# Fitting a nanobody to the strand and helix of PqqD

The surface this nanobody covers on coenzyme PQQ synthesis protein D (PqqD) has two main features: a beta strand with exposed backbone, and a helix rich in acidic side chains. Leucines and a tyrosine line the space between them. All structures and binding effects here are inferred by computation, not observed in experiments.

Target sequence: MENMSKSSRVVVAEDVVSCDLAGEAAILDLKEGIYYGLNPVGARIWNLLQEPTTVDEILKVLLEEYDVELEECRRDVCDLIKELSDNGLILVS

Starting nanobody: QVQLVESGGGLVQAGGSLRLSCAASGFTSSNYKIGWYRQAPGKQRELVAAITSAGLTRYADFVKGRFTISRGNAKNTVYLQMNSLSVEDTAVYYCATDESMRYRDLEFDYWGQGTQVTVSS

A model of the two together, with the target as the first chain:
């Protein structure tokens, strides 16, 4: 994910379905048959990924909704985005 | 050096619950994953659940919503809440960890000693 600051767009992959379970996310990769989960903050990021967006737009939303520092939040968002991409759960364009 | 200390195993009746804990220390990176594996007599060790430092969890198919893995970001303690236990869940449960965020095929660098879970009918 070396080019996230270059307005890379991210969005949930096509063969992935999910549902909200009490503020958490349950994610099923239909292609691989693998079940994943995300805690409430991760679920919020996942919900923002339902439409094409950027890391900067995600950060803007999270900074307004959570009491976090920008650089820590950026690191956490980028780490999750990389992990989701490495596991085929999102597309980067 | 990474160290893992497991606890919470024991004897429980079928339909019951147990909560396993794994206290991990000695990580040199902020990126890691911690998982629970189990091994029943005569069977191969198999993944039960795993969680990464970024919070992505993965569960084996046989879990079917019965188990929940969790952690606190400020602590390197991982919990496995096991509900609706059956005799087939009887096994030694191992905590394992690796300093990467990829779910690679069952390769973890560090393993605990294991804790016995026995489910009686």
């Amino acid at each position: 994910m070396e080019n996230m600051s270059k307005s890379s767009r991210v969005v949930v992959a096509e063969d992935v379905v999910s549902c909200d379970l009490a503020g958490e996310a349950a994610i099923l990769d239909l292609k691989e048959g693998i079940y994943y989960g995300l805690n409430p903050v991760g679920a919020r990021i996942w919900n923002l990924l339902q439409e094409p967006t950027t890391v900067d737009e995600i950060l803007k939303v999270l900074l307004e909704e959570y009491d976090v520092e920008l650089e820590e939040c950026r690191r956490d968002v980028c780490d999750l985005i990389k992990e989701l991409s490495d596991n085929g759960l999102i597309l980067v364009s | 050096q990474v160290q893992l200390v497991e606890s919470g195993g024991g004897l429980v009746q079928a339909g019951g619950s147990l909560r396993l804990s794994c206290a991990a220390s000695g990580f040199t990176s902020s990126n890691y994953k911690i998982g629970w594996y189990r091994q029943a007599p005569g069977k191969q060790r198999e993944l039960v659940a795993a969680i990464t430092s970024a919070g992505l969890t993965r569960y084996a198919d046989f879990v079917k919503g019965r188990f929940t893995i969790s952690r606190g970001n400020a602590k390197n303690t991982v919990y496995l809440q096991m509900n609706s236990l059956s005799v087939e869940d009887t096994a030694v449960y191992y905590c394992a960890t690796d300093e990467s965020m990829r779910y690679r095929d069952l390769e973890f660098d560090y393993w605990g000693q294991g804790t016995q879970v026995t489910v009686s009918s």

Numbering runs sequentially along each chain, without an antibody scheme. The binder's CDR2 loop, including T52 to R58, spans the strand and helix, while M101 and R102 in CDR3 meet the helix. Each variant makes its swaps in the current lead, the best binder design so far.

## 1. R102L

Binder R102 forms a salt bridge with target D86. Versus the starting design, the R102L variant is probably the weaker binder. Its position on the target is uncertain, but leucine plausibly suits this polar spot poorly, offering neither charge nor a side-chain hydrogen bond.

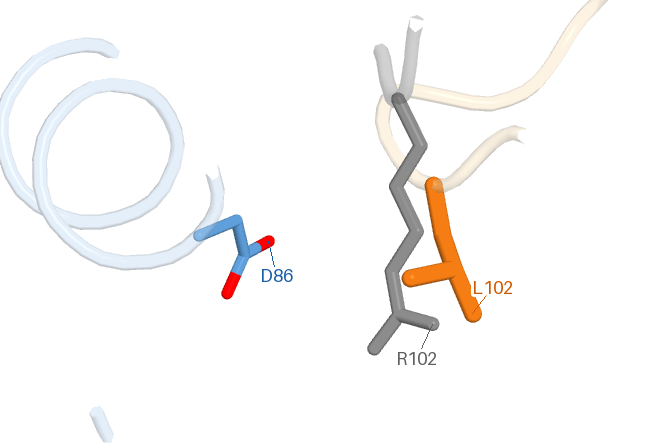
R102L laid onto the earlier pose, with the old side chain gray, the new one orange and target D86 blue. In every panel, a dashed line is a polar contact in that particular model; the discussion ignores those that don't recur across predictions.

## 2. A54H+R102H

Binder A54 rests against target D79 and L80, while R102 pairs with target D86. With A54H+R102H, the complex is predicted to form less readily. No reliable arrangement emerges. Crowding at 54 or the loss of arginine's charge could be responsible.

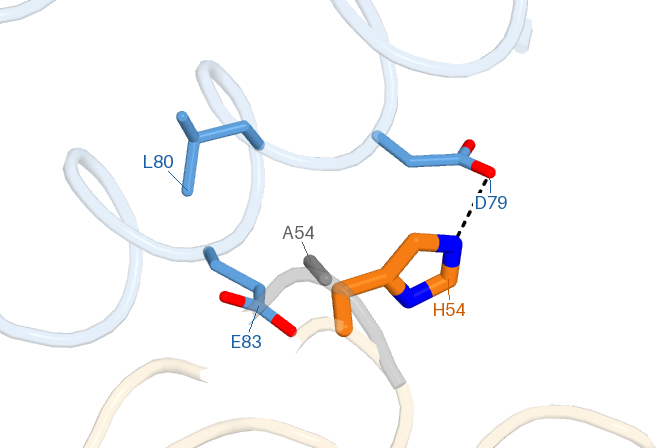
A54H beside target D79, L80 and E83.

## 3. R58E

Binder R58 lies against I34 on the target's strand. In this model, R58E appears to leave the binder far worse at binding, with no clear placement. The I34 contact alone doesn't explain this, though a negative charge may be unwelcome on such an acidic target.

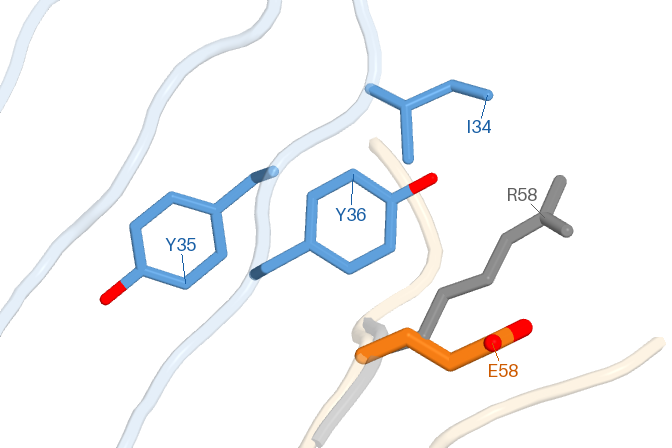
R58E laid onto the earlier pose, near target I34, Y35 and Y36.

## 4. L56I+Y59T

Binder L56 nestles among target Y36, L38 and E83, and Y59 grazes target Y35. Carrying L56I+Y59T, the binder is expected to attach much less firmly. Its contacts cannot be assigned. Both new side chains branch next to the backbone, which might disturb CDR2's fit.

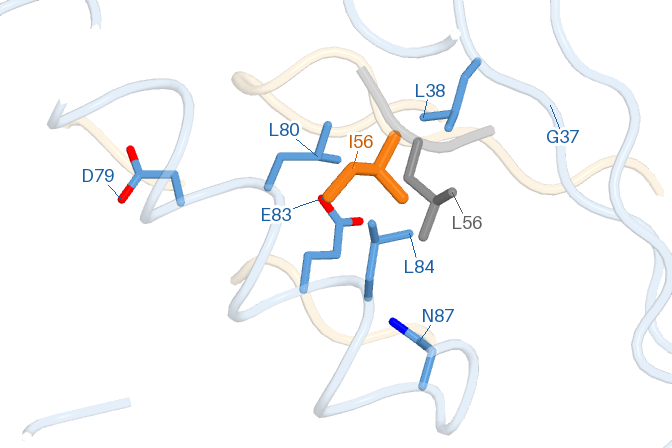
L56I laid onto the earlier pose, near target L38, L80, E83 and L84.

## 5. M101S

Binder M101 leans on target E83. Swap in M101S and the nanobody ends up a stronger predicted binder, becoming the current lead.

S101 still touches target E83, and its backbone hydrogen-bonds to target N87. Binder S53 and the A54 backbone gain hydrogen bonds to E83, while L56 loses its contact there. The smaller side chain may let both loops settle around the helix.

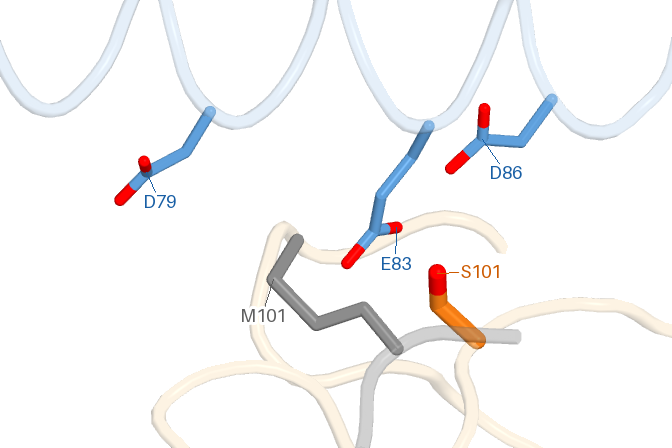
M101S beside target D79, E83 and D86.

## 6. A54V+G55F

Binder A54 touches target D79, L80 and E83, while G55 skims target G37, L38 and E83. For the A54V+G55F variant, binding probably stays about the same, so the lead is unchanged.

The binder shifts, however. Both new residues make backbone hydrogen bonds to target N39, F55 finds a patch including target V41, I45 and L80, and binder K33 pairs with target E83. Binder T52 and S53 lose their hydrogen bonds to E83, so gains and losses may cancel.

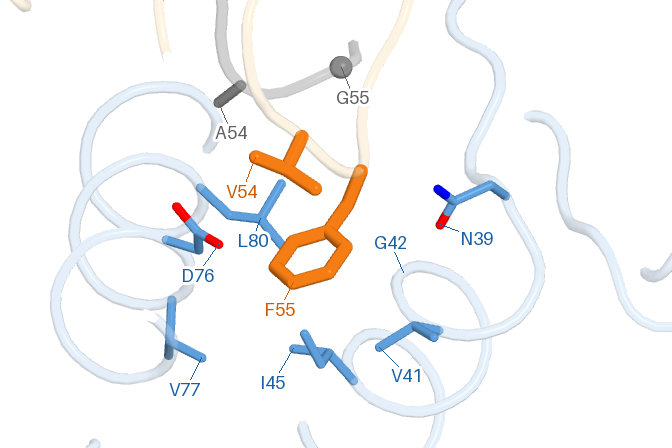
A54V+G55F among target N39, V41, I45, D76 and L80.

## 7. A54L+S101L

Binder A54 and S101 both sit against target E83, with backbone hydrogen bonds to target E83 and N87 respectively. Versus the current lead, A54L+S101L is probably a much weaker binder. It finds no dependable orientation. Leucine at either position could hold a loop away from the helix.

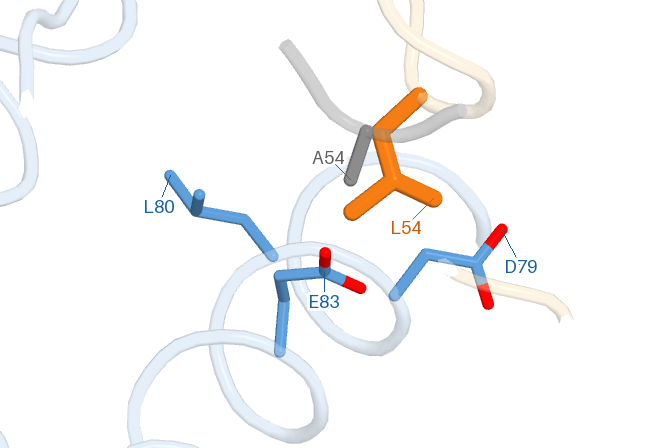
A54L beside target D79, L80 and E83.

## 8. R58E+R102I

Binder R58 contacts target I34, and in this lead R102 only brushes target D86 and N87. With R58E+R102I, the modelled complex forms far less readily, and its geometry is unresolved. R58E was very costly alone and is the likelier cause, though isoleucine may contribute.

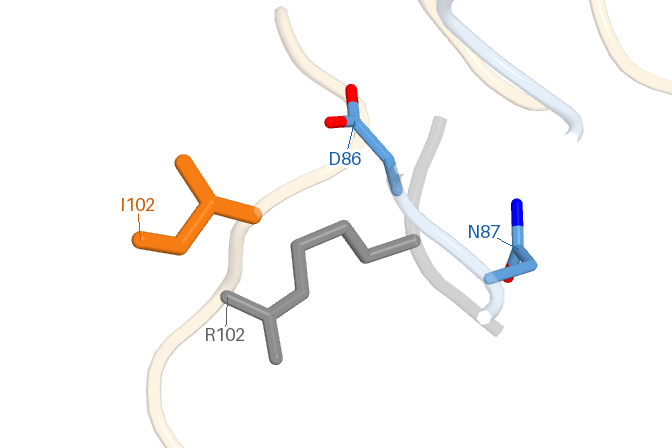
R102I laid onto the earlier pose, near target D86 and N87.

## 9. L56R

Binder L56 now sits among target Y36, L38 and L89. In this model, L56R appears to leave the binder much worse at binding. No convincing fit is found, probably because arginine brings a long, charged side chain into a hydrophobic hollow.

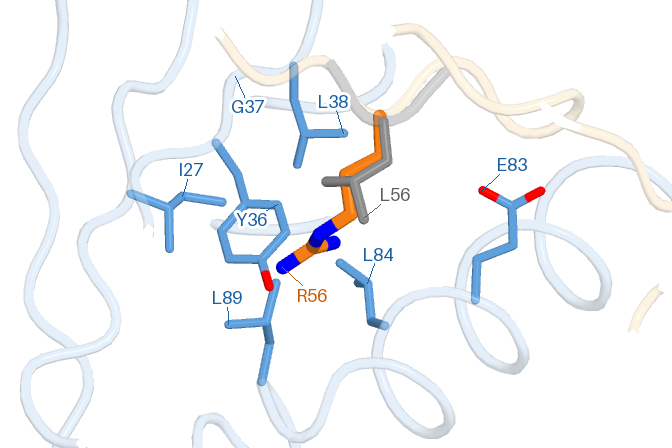
L56R laid onto the earlier pose, among target Y36, L38, L84 and L89.

## 10. S101G+R102K

Binder S101 contacts target E83 and N87, while R102 lightly touches target D86 and N87. Carrying S101G+R102K, the binder is predicted to attach less firmly.

G101 makes no lasting contact and K102 just reaches target D86, although binder L56 picks up target L84. Losing serine's contacts and loosening the loop could explain the drop, but lysine's share is unknown.

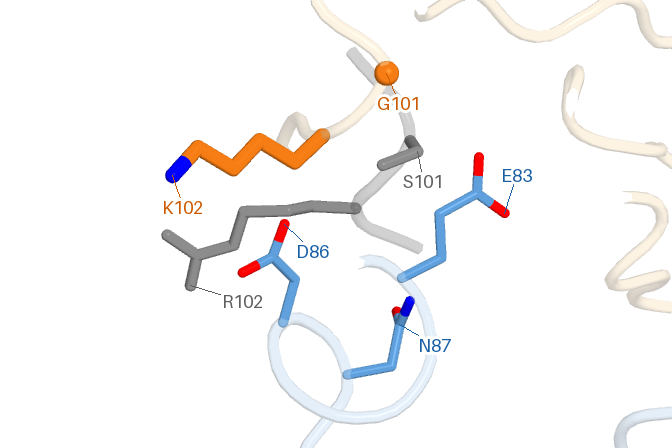
S101G+R102K beside target E83, D86 and N87.

## 11. G55W+L56R

Binder G55 skims target G37, L38 and E83, next to L56 in its hydrophobic hollow. For the G55W+L56R variant, binding probably deteriorates sharply. The docking is uncertain. Arginine at 56 could account for the loss by itself, so this says little about tryptophan.

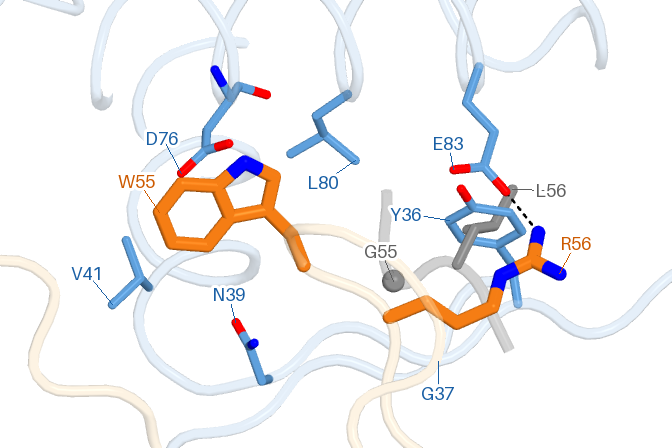
G55W+L56R near target Y36, N39, V41, L80 and E83.

## 12. L56I+R104G

Binder L56 touches target Y36, L38 and L89, while R104 forms a salt bridge with target D29 and rests on target E32. Versus the current lead, L56I+R104G is probably far weaker at binding. No trustworthy structure results. A reshaped hydrophobic contact and a missing charge pair could both matter.

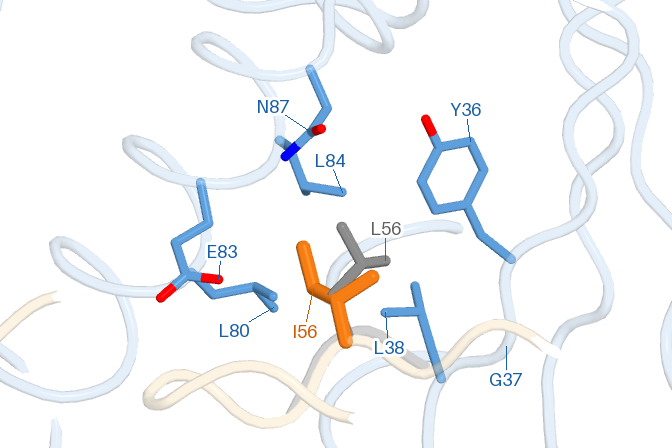
L56I near target Y36, L38, L80 and L84.

## 13. N31Q+R58Q

Binder N31, in CDR1, grazes target K82, and R58 lies on target I34. With N31Q+R58Q, the complex is expected to form less readily.

Q31 remains marginal, while Q58 only skims target I34, Y35 and Y36. Reduced packing or lost positive charge at 58 would fit the R58E result, though N31Q cannot be excluded.

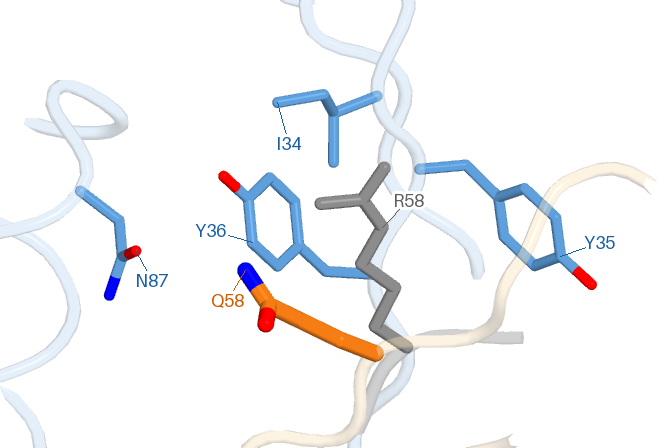
R58Q near target I34, Y35, Y36 and N87.

## 14. L56I

Binder L56, against target Y36, L38 and L89, now changes alone. Swap in L56I and the nanobody ends up a weaker predicted binder.

I56 keeps target Y36 but trades L38 and L89 for L80, E83 and L84. Binder T52 and Y59 also lose packing against target E83 and Y35 respectively. Shape seems to matter here as well as greasiness. The larger drop in variant 12 suggests that R104G added its own cost.

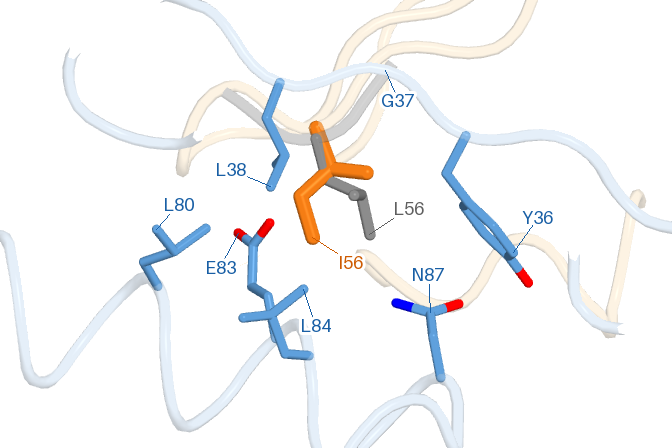
L56I among target Y36, L38, L80, E83 and L84.

## 15. R102T

Binder R102 has only glancing contact with target D86 and N87. In this model, R102T appears to leave binding about the same, and it is not carried forward. T102 hydrogen-bonds to target N87. With the original salt bridge already absent, a small polar residue apparently suffices.

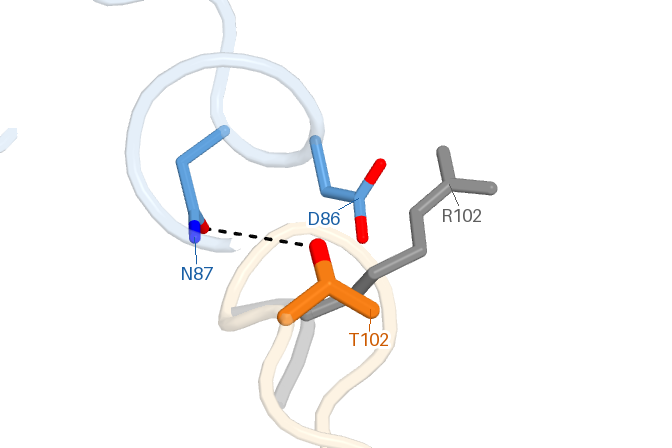
R102T beside target D86 and N87.

## 16. T52H+Y103R

Binder T52 hydrogen-bonds to target E83, while Y103 rests on target Y36 and bonds through its backbone to target N87. Carrying T52H+Y103R, the binder is predicted to attach far less firmly.

H52 touches E83 without the hydrogen bond, R103 has no stable contact, and binder S101 loses its hold on target E83 and N87. CDR2 gains contacts with target Y35, Y36 and L84, but these apparently cannot replace the polar network on the helix.

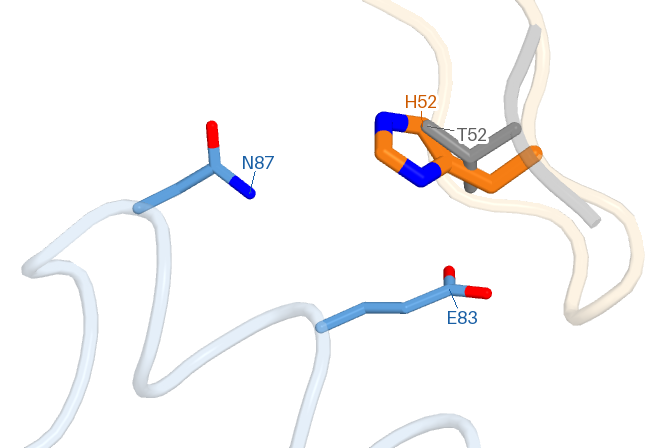
T52H near target E83 and N87.

## 17. T52F+G55F

Binder T52 bonds to target E83, which G55 also brushes. Swap in T52F+G55F and the nanobody ends up a much weaker predicted binder, with no settled position. F55 was tolerated alongside V54, so suspicion falls on the bulk of F52, or on the two rings together.

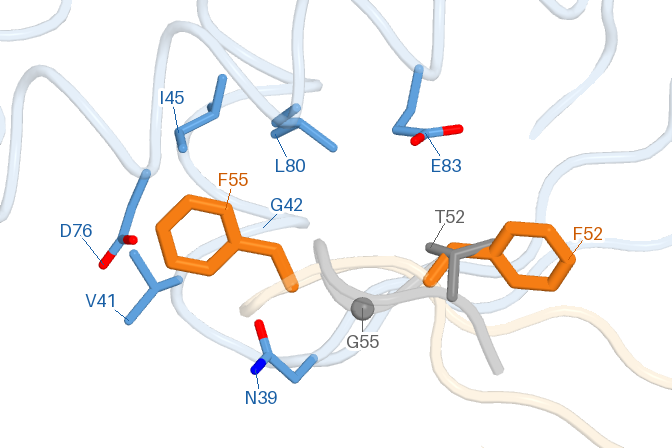
T52F+G55F near target N39, V41, I45, L80 and E83.

## 18. S30R+Y59L

Binder S30 has no consistent target contact, and Y59 rests against target Y35. For the S30R+Y59L variant, binding probably improves, making it the current lead.

R30 forms a salt bridge with target D79, L59 only grazes Y35, and binder L56 adds target L84. The new charge pair is a plausible source of the gain, although neither swap is tested alone.

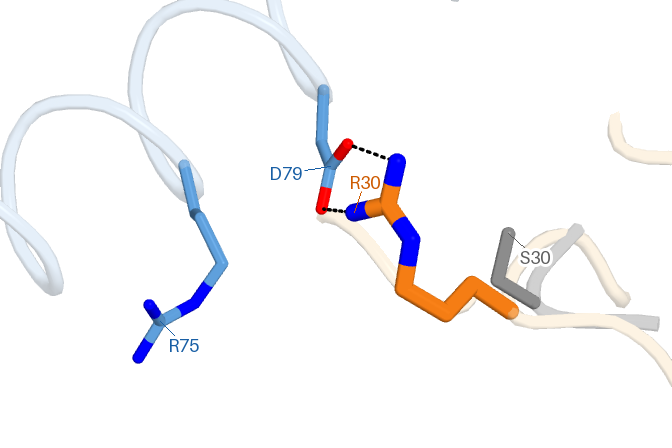
S30R beside target R75 and D79.

## 19. T57V+Y103L

Binder T57 hydrogen-bonds to the backbone of target G37 through both its backbone and its side chain. Binder Y103 contacts target Y36 and N87. Versus the current lead, T57V+Y103L is probably the stronger binder, and both swaps are kept.

V57 retains the backbone bond and sits against G37, while L103 preserves tyrosine's contacts. Binder L59 gains a backbone bond to target Y35, and R104 a salt bridge with target E32. Together, the swaps may seat the binder better along the strand.

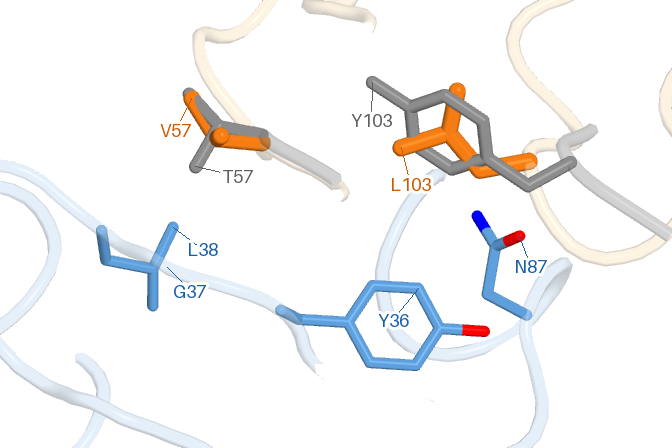
T57V+Y103L near target Y36, G37, L38 and N87.

## What PqqD wants from a binder

The best design overall carries S30R+T57V+Y59L+M101S+Y103L. It is predicted to bind far better than the start, with a confidently modelled interface.

Final nanobody: QVQLVESGGGLVQAGGSLRLSCAASGFTSRNYKIGWYRQAPGKQRELVAAITSAGLVRLADFVKGRFTISRGNAKNTVYLQMNSLSVEDTAVYYCATDESSRLRDLEFDYWGQGTQVTVSS

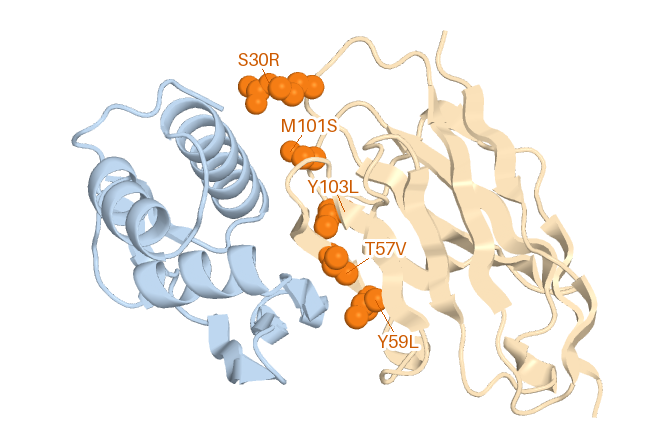
The final complex, with PqqD pale blue, the binder pale orange and side chains that differ from the start as orange spheres.

Along the strand, the predictions favor backbone pairing from binder 57 and 59 to target G37 and Y35, with valine and leucine at those positions. They favor leucine at binder 56 for the hollow formed by target Y36, L38, L84 and L89, and a hydrophobic side chain at 103 against Y36.

On the helix, they favor small residues: binder T52, S53 and A54 hydrogen-bonding to target E83, and S101 bringing its backbone to target N87. Arginines suit the rim, with binder R30 at target D79, R58 at target I34 and R104 at target E32. Binder 102 accepts arginine or threonine once S101 is present.

The predictions argue against arginine or isoleucine at 56, glutamate at 58 and leucine at 102. Bulky side chains at 52 and 54 and glycine at 101 or 104 also look unfavorable, though that evidence comes only from paired swaps.